Scientist: The binder covers a face of the SUMO protein Smt3 from Cladophialophora where strands meet a helix, a surface rich in lysine and arginine.

The target sequence is MDDTPAHPDGEGAQQGDVTSRRISIVVKDGHNEVHFKVKGTTKLAKVMDRFCESQGKNPATVRFGIDGERIRPDQTPDDLDMEDGDIIEMTEEQIGGCEQ

The starting minibinder, 82 residues long, is SARRALRRYLRRARRLLRERGKNPPTERIIERYIRRMLEADDPDAVFDQLIDELERRAGDGEDYGSYLGYGEFRRIMRAAQQ

This is the structural model for those sequences.
């Protein structure tokens, strides 16, 4: 007994799922890393929020960047031309200077 | 075993989805995907298929890949290949 009457249609899986491919993204905060596999059209805000939830971080106190460039929440992996395995780094948001 | 590790992993994902008010996989889906993952030449493709099925069943526009720990999945499948 299947969970739905729907089923994959034959052998077309190789040809039929090009548009639903996901990329893996690694988010690091200097202590931990979490891997996500998301679509290129997924708002990076979702990834950042999930990382903050998993690590107990307040999203308002941190920022995220890739290759030294800050990521905005409304951007997607496609917007940034991200590739499989790309790393996003979380850092503390500056609140009075860049001391440490 | 890899089978036990995958079952624990997928049941944890079900628990997390349930806690977040999302549509969690049934036990039948979990067992089917464990088998597919263990039999596949490319377990990553099967991982994507699972996420696609969860999204299709939910119909809520969420990217369910953001709820599943991909790193743990990779570690389980790497151990199963060795």
């Amino acid at each position: 007994m299947d969970d739905t009457p729907a089923h994959p249609d034959g052998e077309g899986a190789q040809q039929g799922d090009v548009t639903s491919r996901r990329i893996s993204i690694v988010v690091k905060d200097g202590h931990n890393e979490v891997h996500f596999k998301v679509k290129g059209t997924t708002k990076l805000a979702k990834v950042m929020d999930r990382f903050c939830e998993s690590q107990g971080k307040n999203p308002a106190t941190v920022r995220f960047g890739i290759d030294g460039e800050r990521i905005r929440p409304d951007q997607t992996p496609d917007d940034l031309d991200m590739e499989d395995g790309d790393i996003i780094e979380m850092t503390e948001e500056q609140i009075g200077g860049c001391e440490q | 075993s890899a089978r036990r590790a995958l079952r624990r992993y997928l049941r944890r994902a079900r628990r997390l989805l349930r806690e977040r008010g999302k549509n969690p996989p049934t036990e039948r889906i979990i067992e089917r995907y464990i088998r597919r993952m263990l039999e596949a030449d490319d377990p990553d493709a099967v991982f994507d298929q699972l996420i696609d099925e969860l999204e299709r069943r939910a119909g809520d526009g969420e990217d369910y890949g953001s709820y599943l720990g991909y790193g743990e999945f990779r570690r389980i499948m790497r151990a199963a290949q060795q």

How do they fit together?

Colleague: All structures and outcomes here are model-based predictions, untested by experiment. Acidic residues on the binder's third helix pair with the target's Arg22, Lys37 and Lys39. The following loop reaches the target's Thr42, Lys46 and Arg50, and the fourth helix meets the strand carrying the target's His35.

Scientist: What does R15E/I51M do?

Colleague: It is predicted to be harmless. Position 15, in the first helix, has no lasting target contact either way. In the third helix, methionine rests against the target's Arg22 as isoleucine does, keeping a nonpolar contact. The binder's Arg20 loses its salt bridge to the target's Glu53, at no evident cost. The start remains the best design so far.

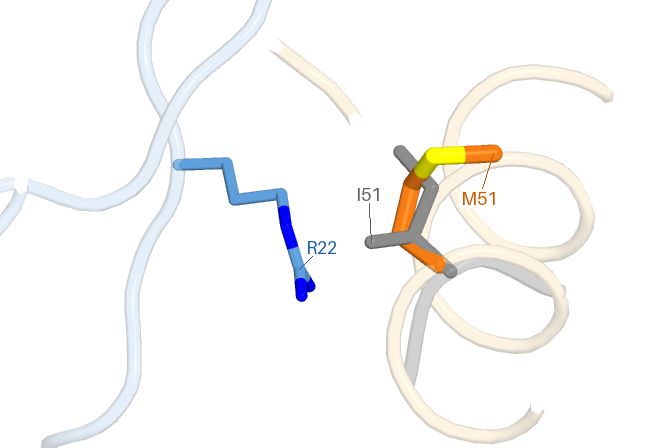
I51M beside the target's Arg22, with the old side chain gray, the new one orange and the target blue. Throughout, dashed lines are the polar contacts of just the one model drawn; some don't hold up in repeat predictions, and the text doesn't count them.

Scientist: And I51D/S66E?

Colleague: The modelled interface deteriorates. Originally Ile51 lies against the target's Arg22, and the loop's Ser66 grazes target residues 36 to 38 and Arg50. The mutant cannot be placed reliably, so its contacts are unknown and neither replacement can be singled out.

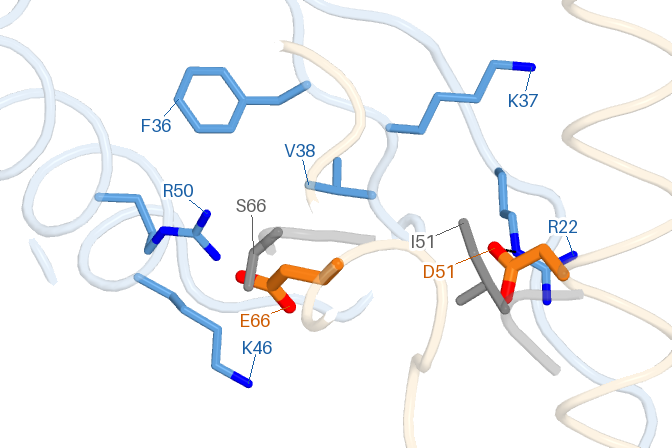
I51D/S66E with the target's Arg22, Phe36, Lys37, Val38, Lys46 and Arg50.

Scientist: What about Y67F, in the loop?

Colleague: Computed binding holds steady. Phenylalanine still leans on the target's Arg50 but lacks the hydroxyl that hydrogen-bonds to it, suggesting that bond is dispensable. Tyrosine stays.

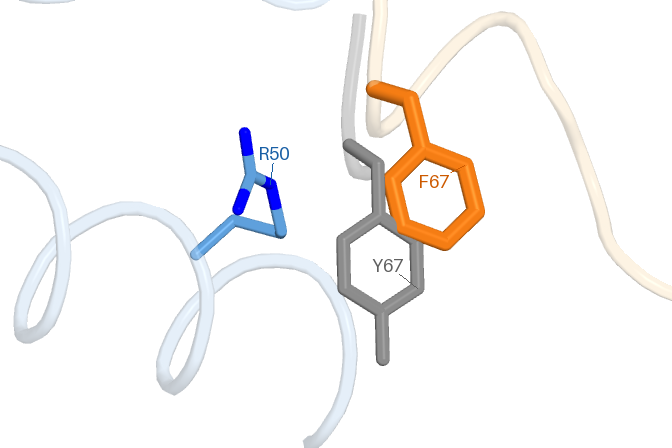
Y67F beside the target's Arg50.

Scientist: How does Y70S fare?

Colleague: It is predicted to be harmful. Tyr70, in the fourth helix, lies across the target's His35, Phe36 and Lys37, and forms a backbone hydrogen bond with His35. With serine, the docking becomes uncertain. Serine could make the same backbone bond, so the missing ring is the likely problem.

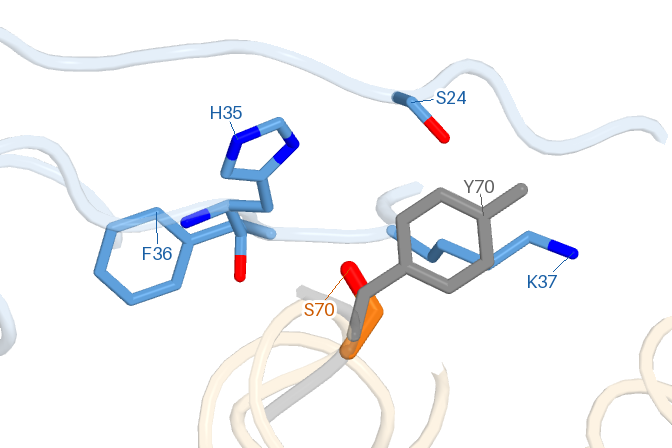
Y70S with the target's Ser24, His35, Phe36 and Lys37.

Scientist: What happens with S66V/G69D?

Colleague: The modelled interface improves greatly, and this mutant becomes the best design so far. Where Ser66 only skims the target, valine settles against its Lys46, whose long carbon chain offers a nonpolar surface. Gly69 in the loop brushes the target's His35, and aspartate brushes Val34 as well. The valine contact is a plausible cause, but the replacements arrive together and both are carried forward.

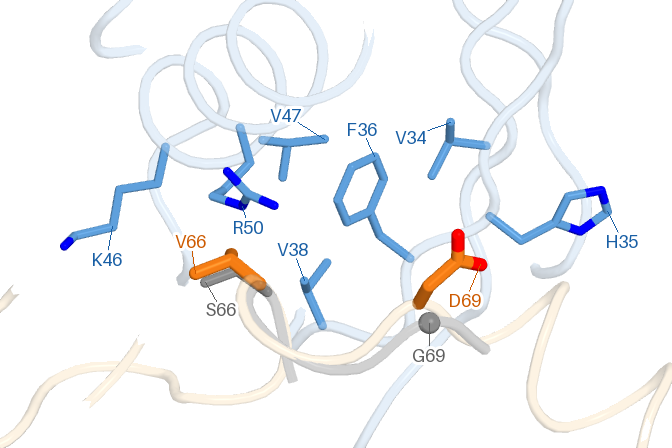
S66V/G69D among target residues including Val34, His35, Lys46 and Arg50.

Scientist: From there, what does D63Y/D69H do?

Colleague: Computed binding goes down sharply. The loop's Asp63 hydrogen-bonds to the target's Thr42 and to the backbone of Lys39. Tyrosine gives up these bonds for one to the target's Lys37 backbone. His69 bonds to the target's Arg50, while the binder's Tyr70 loses its backbone link to His35. The new contacts apparently cannot compensate, though either replacement could be responsible.

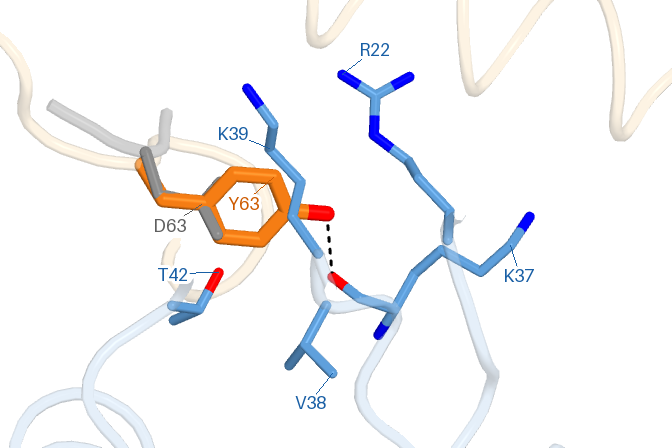
D63Y with the target's Arg22, Lys37, Val38, Lys39 and Thr42.

Scientist: And E62D/V66K?

Colleague: That pair is predicted to be harmful. The loop's Glu62 forms a salt bridge with the target's Lys46, which the shorter aspartate hardly reaches. Lys66 keeps valine's contact with Lys46 and adds the target's Arg50, but brings positive charge to a positive patch. Either could contribute.

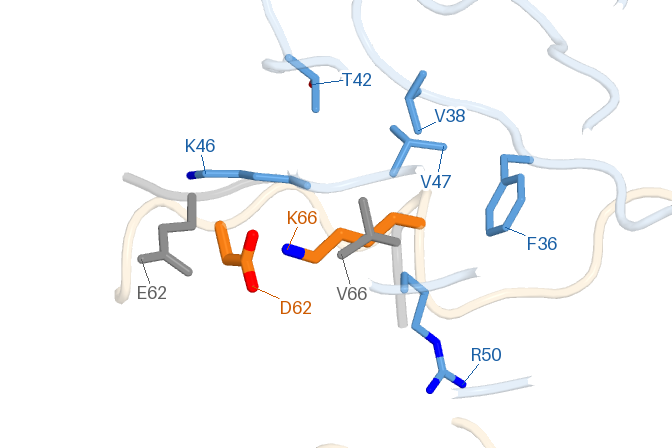
E62D/V66K among target residues including Lys46, Val47 and Arg50.

Scientist: What about E62H alone?

Colleague: It is predicted to be harmless, and is not adopted. Histidine only grazes the target's Lys46, so the salt bridge seems expendable. That points toward Lys66 as the trouble in the previous mutant, without proving it.

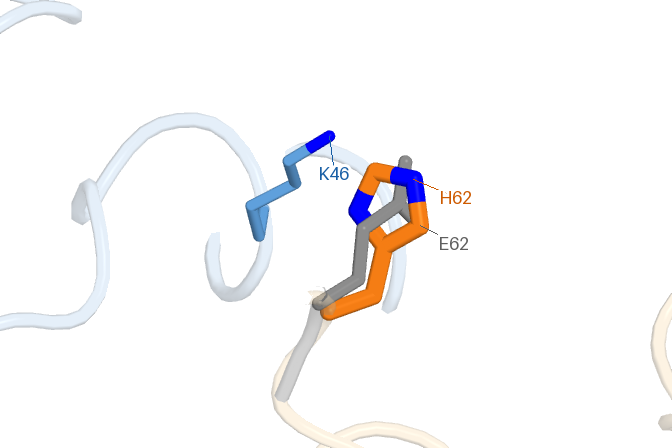
E62H beside the target's Lys46.

Scientist: How does R20E/Y70R come out?

Colleague: The modelled interface deteriorates badly. In the first helix, Arg20 pairs with the target's Glu53 while sitting near its like-charged Arg50; glutamate makes no lasting contact. Arg70 keeps the backbone bond to the target's His35 and gains a hydrogen bond to Ser24, but leaves Phe36 and puts positive charge beside Lys37. The binder's Phe47 also parts from Lys37. Repulsion and the lost ring are likely causes, although Glu20 may contribute.

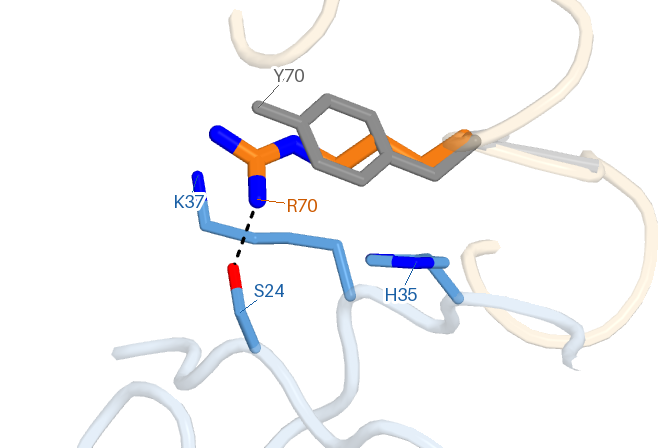
Y70R with the target's Ser24, His35 and Lys37.

Scientist: What does V66Y do?

Colleague: Computed binding goes down. Tyrosine touches the target's Arg50 as well as Lys46, so extra contact is no guarantee of a gain. The ring may fit less well than compact valine.

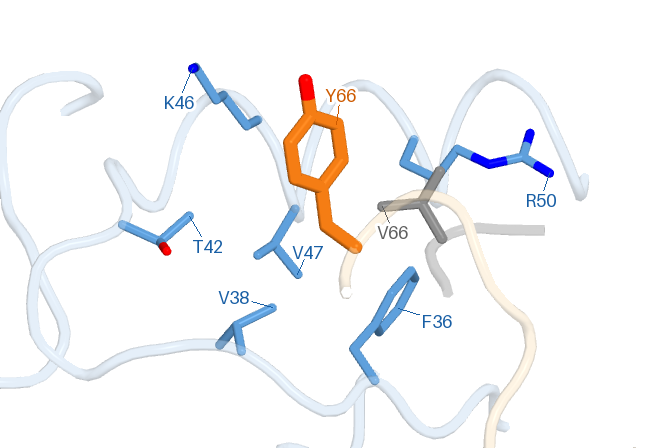
V66Y among target residues including Val38, Lys46 and Arg50.

Scientist: And V66T/L68E?

Colleague: It is predicted to be very harmful. The binder shifts, position 66 loses the target's Lys46, and position 68 in the loop loses its faint touch on the target's His35. Threonine is about valine's size but more polar, and glutamate puts a charge in place of leucine. Losing nonpolar character at either site might unsettle the loop.

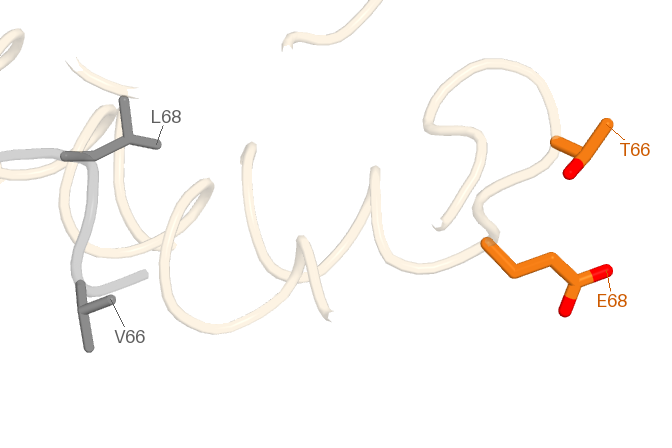
V66T/L68E, with no target residue near enough to be drawn.

Scientist: What happens with R20Q/Y67R?

Colleague: The modelled interface is essentially unchanged, so neither is kept. Gln20 gives up the salt bridge to the target's Glu53, along with the unfavorable approach to Arg50. Tyr67 now only brushes that arginine, and Arg67 puts a like charge near it. Both positions look tolerant, unless their effects cancel.

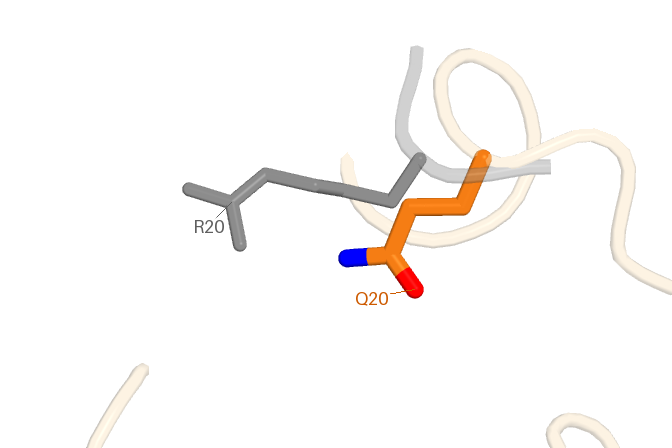
R20Q, with no target residue within drawing range.

Scientist: How about V66W?

Colleague: Computed binding goes down steeply. Like tyrosine, tryptophan extends the contact from the target's Lys46 to Arg50. The binder's Asp63 loses touch with the target's Val38, and the Arg20 salt bridge goes too. The larger ring may crowd the loop out of position.

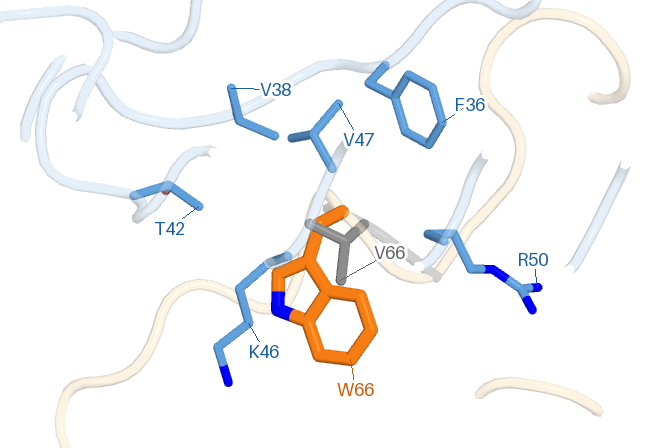
V66W among target residues including Val38, Lys46 and Arg50.

Scientist: What does D63N do?

Colleague: It is predicted to be severely harmful. Asparagine keeps the hydrogen bond to the target's Thr42 but loses the one to the Lys39 backbone, and the binder's Val66 leaves the target's Lys46. The side chains are almost the same shape, so this site probably needs the carboxylate, a charged and stronger hydrogen-bond acceptor.

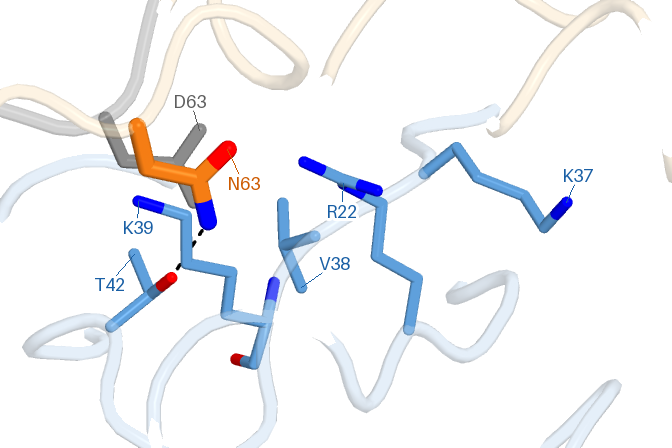
D63N with the target's Arg22, Lys37, Val38, Lys39 and Thr42.

Scientist: And R28E, in the second helix?

Colleague: It is predicted to be helpful, giving a new best design so far. Neither side chain has a lasting target contact, and the binder's Arg20 moves away from the target's Glu53 and Arg50. The contacts offer no clear explanation. A less positive binder may suit this basic face, but that is conjecture.

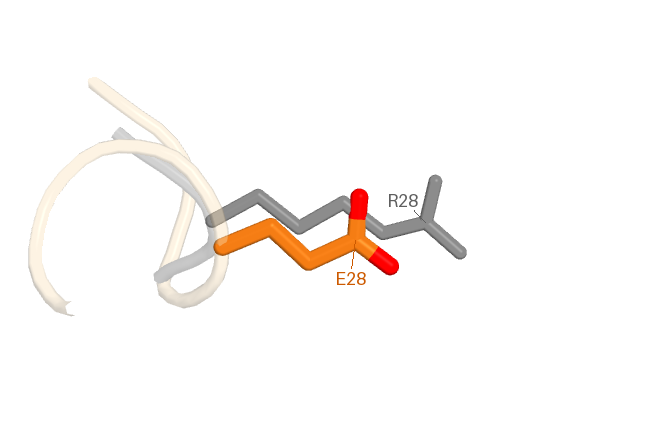
R28E, with no target residue close enough to show.

Scientist: With Glu28 in place, what about D63M?

Colleague: The modelled interface deteriorates greatly. Asp63 now has a salt bridge to the target's Arg22 alongside its hydrogen bonds to Thr42 and the Lys39 backbone. Methionine loses them all and merely rests against Thr42, which again suggests a need for the carboxylate.

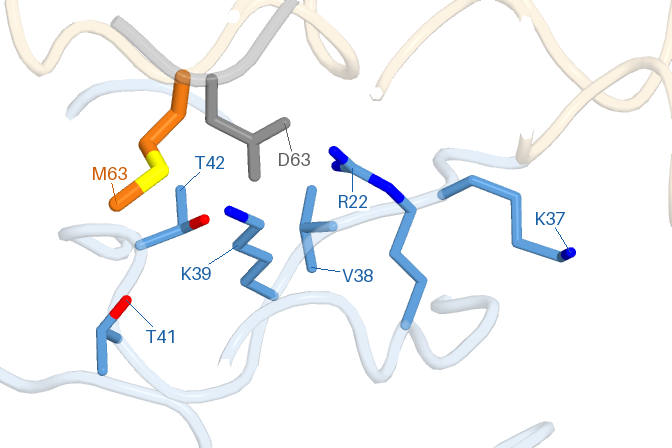
D63M among target residues including Arg22, Lys39 and Thr42.

Scientist: How does L68E/D69G fare?

Colleague: Computed binding goes down a long way. Glu68 grazes the target's His35 as leucine does, while Gly69 loses aspartate's light contact there. The binder's Tyr70 loses its backbone bond to His35, and its Val66 slips off the target's Arg50. Glycine's flexibility or the loss of leucine may loosen the loop; this mutant cannot separate them.

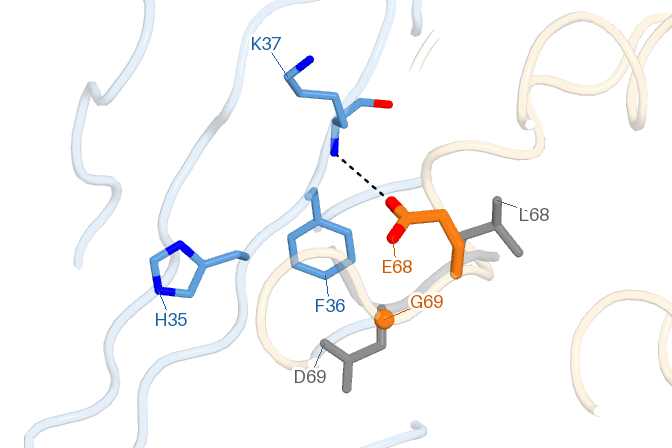
L68E/D69G with the target's His35, Phe36 and Lys37.

Scientist: Which design is best overall?

Colleague: The one carrying R28E/S66V/G69D. Its modelled interface is confidently placed and greatly improved over the start.

Its sequence is SARRALRRYLRRARRLLRERGKNPPTEEIIERYIRRMLEADDPDAVFDQLIDELERRAGDGEDYGVYLDYGEFRRIMRAAQQ

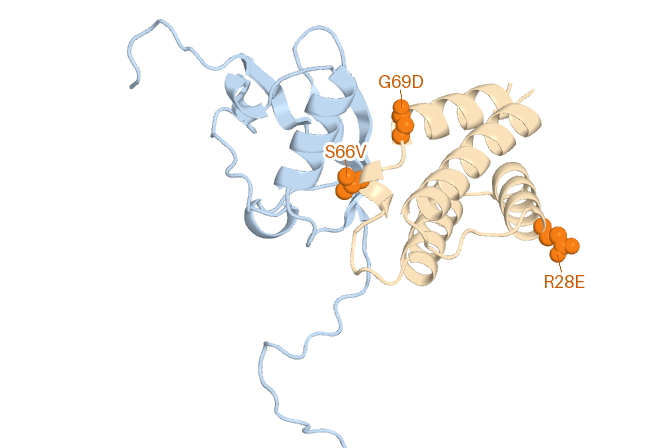
The final complex, with the target pale blue, the binder pale orange and the side chains that differ from the start as orange spheres.

Scientist: So what does this target want from a binder?

Colleague: The predictions favor aspartate at binder position 63, bonded to the target's Arg22, Thr42 and Lys39 backbone. They favor compact, nonpolar valine at 66 against the target's Lys46 and Arg50, and tyrosine at 70 across the His35 strand. Leu68, Asp69 and Glu28 are worth keeping, though their roles are less clear.

In the binder's third helix, Asp48, Asp52 and Glu55 supply salt bridges to the basic strands, with Phe47 and Ile51 adding nonpolar contact, but none is varied alone. Positions 20, 62 and 67 appear more forgiving. The predictions argue against neutral side chains at 63, large rings at 66 and a small side chain at 70, and less firmly against positive charge at 66 or 70.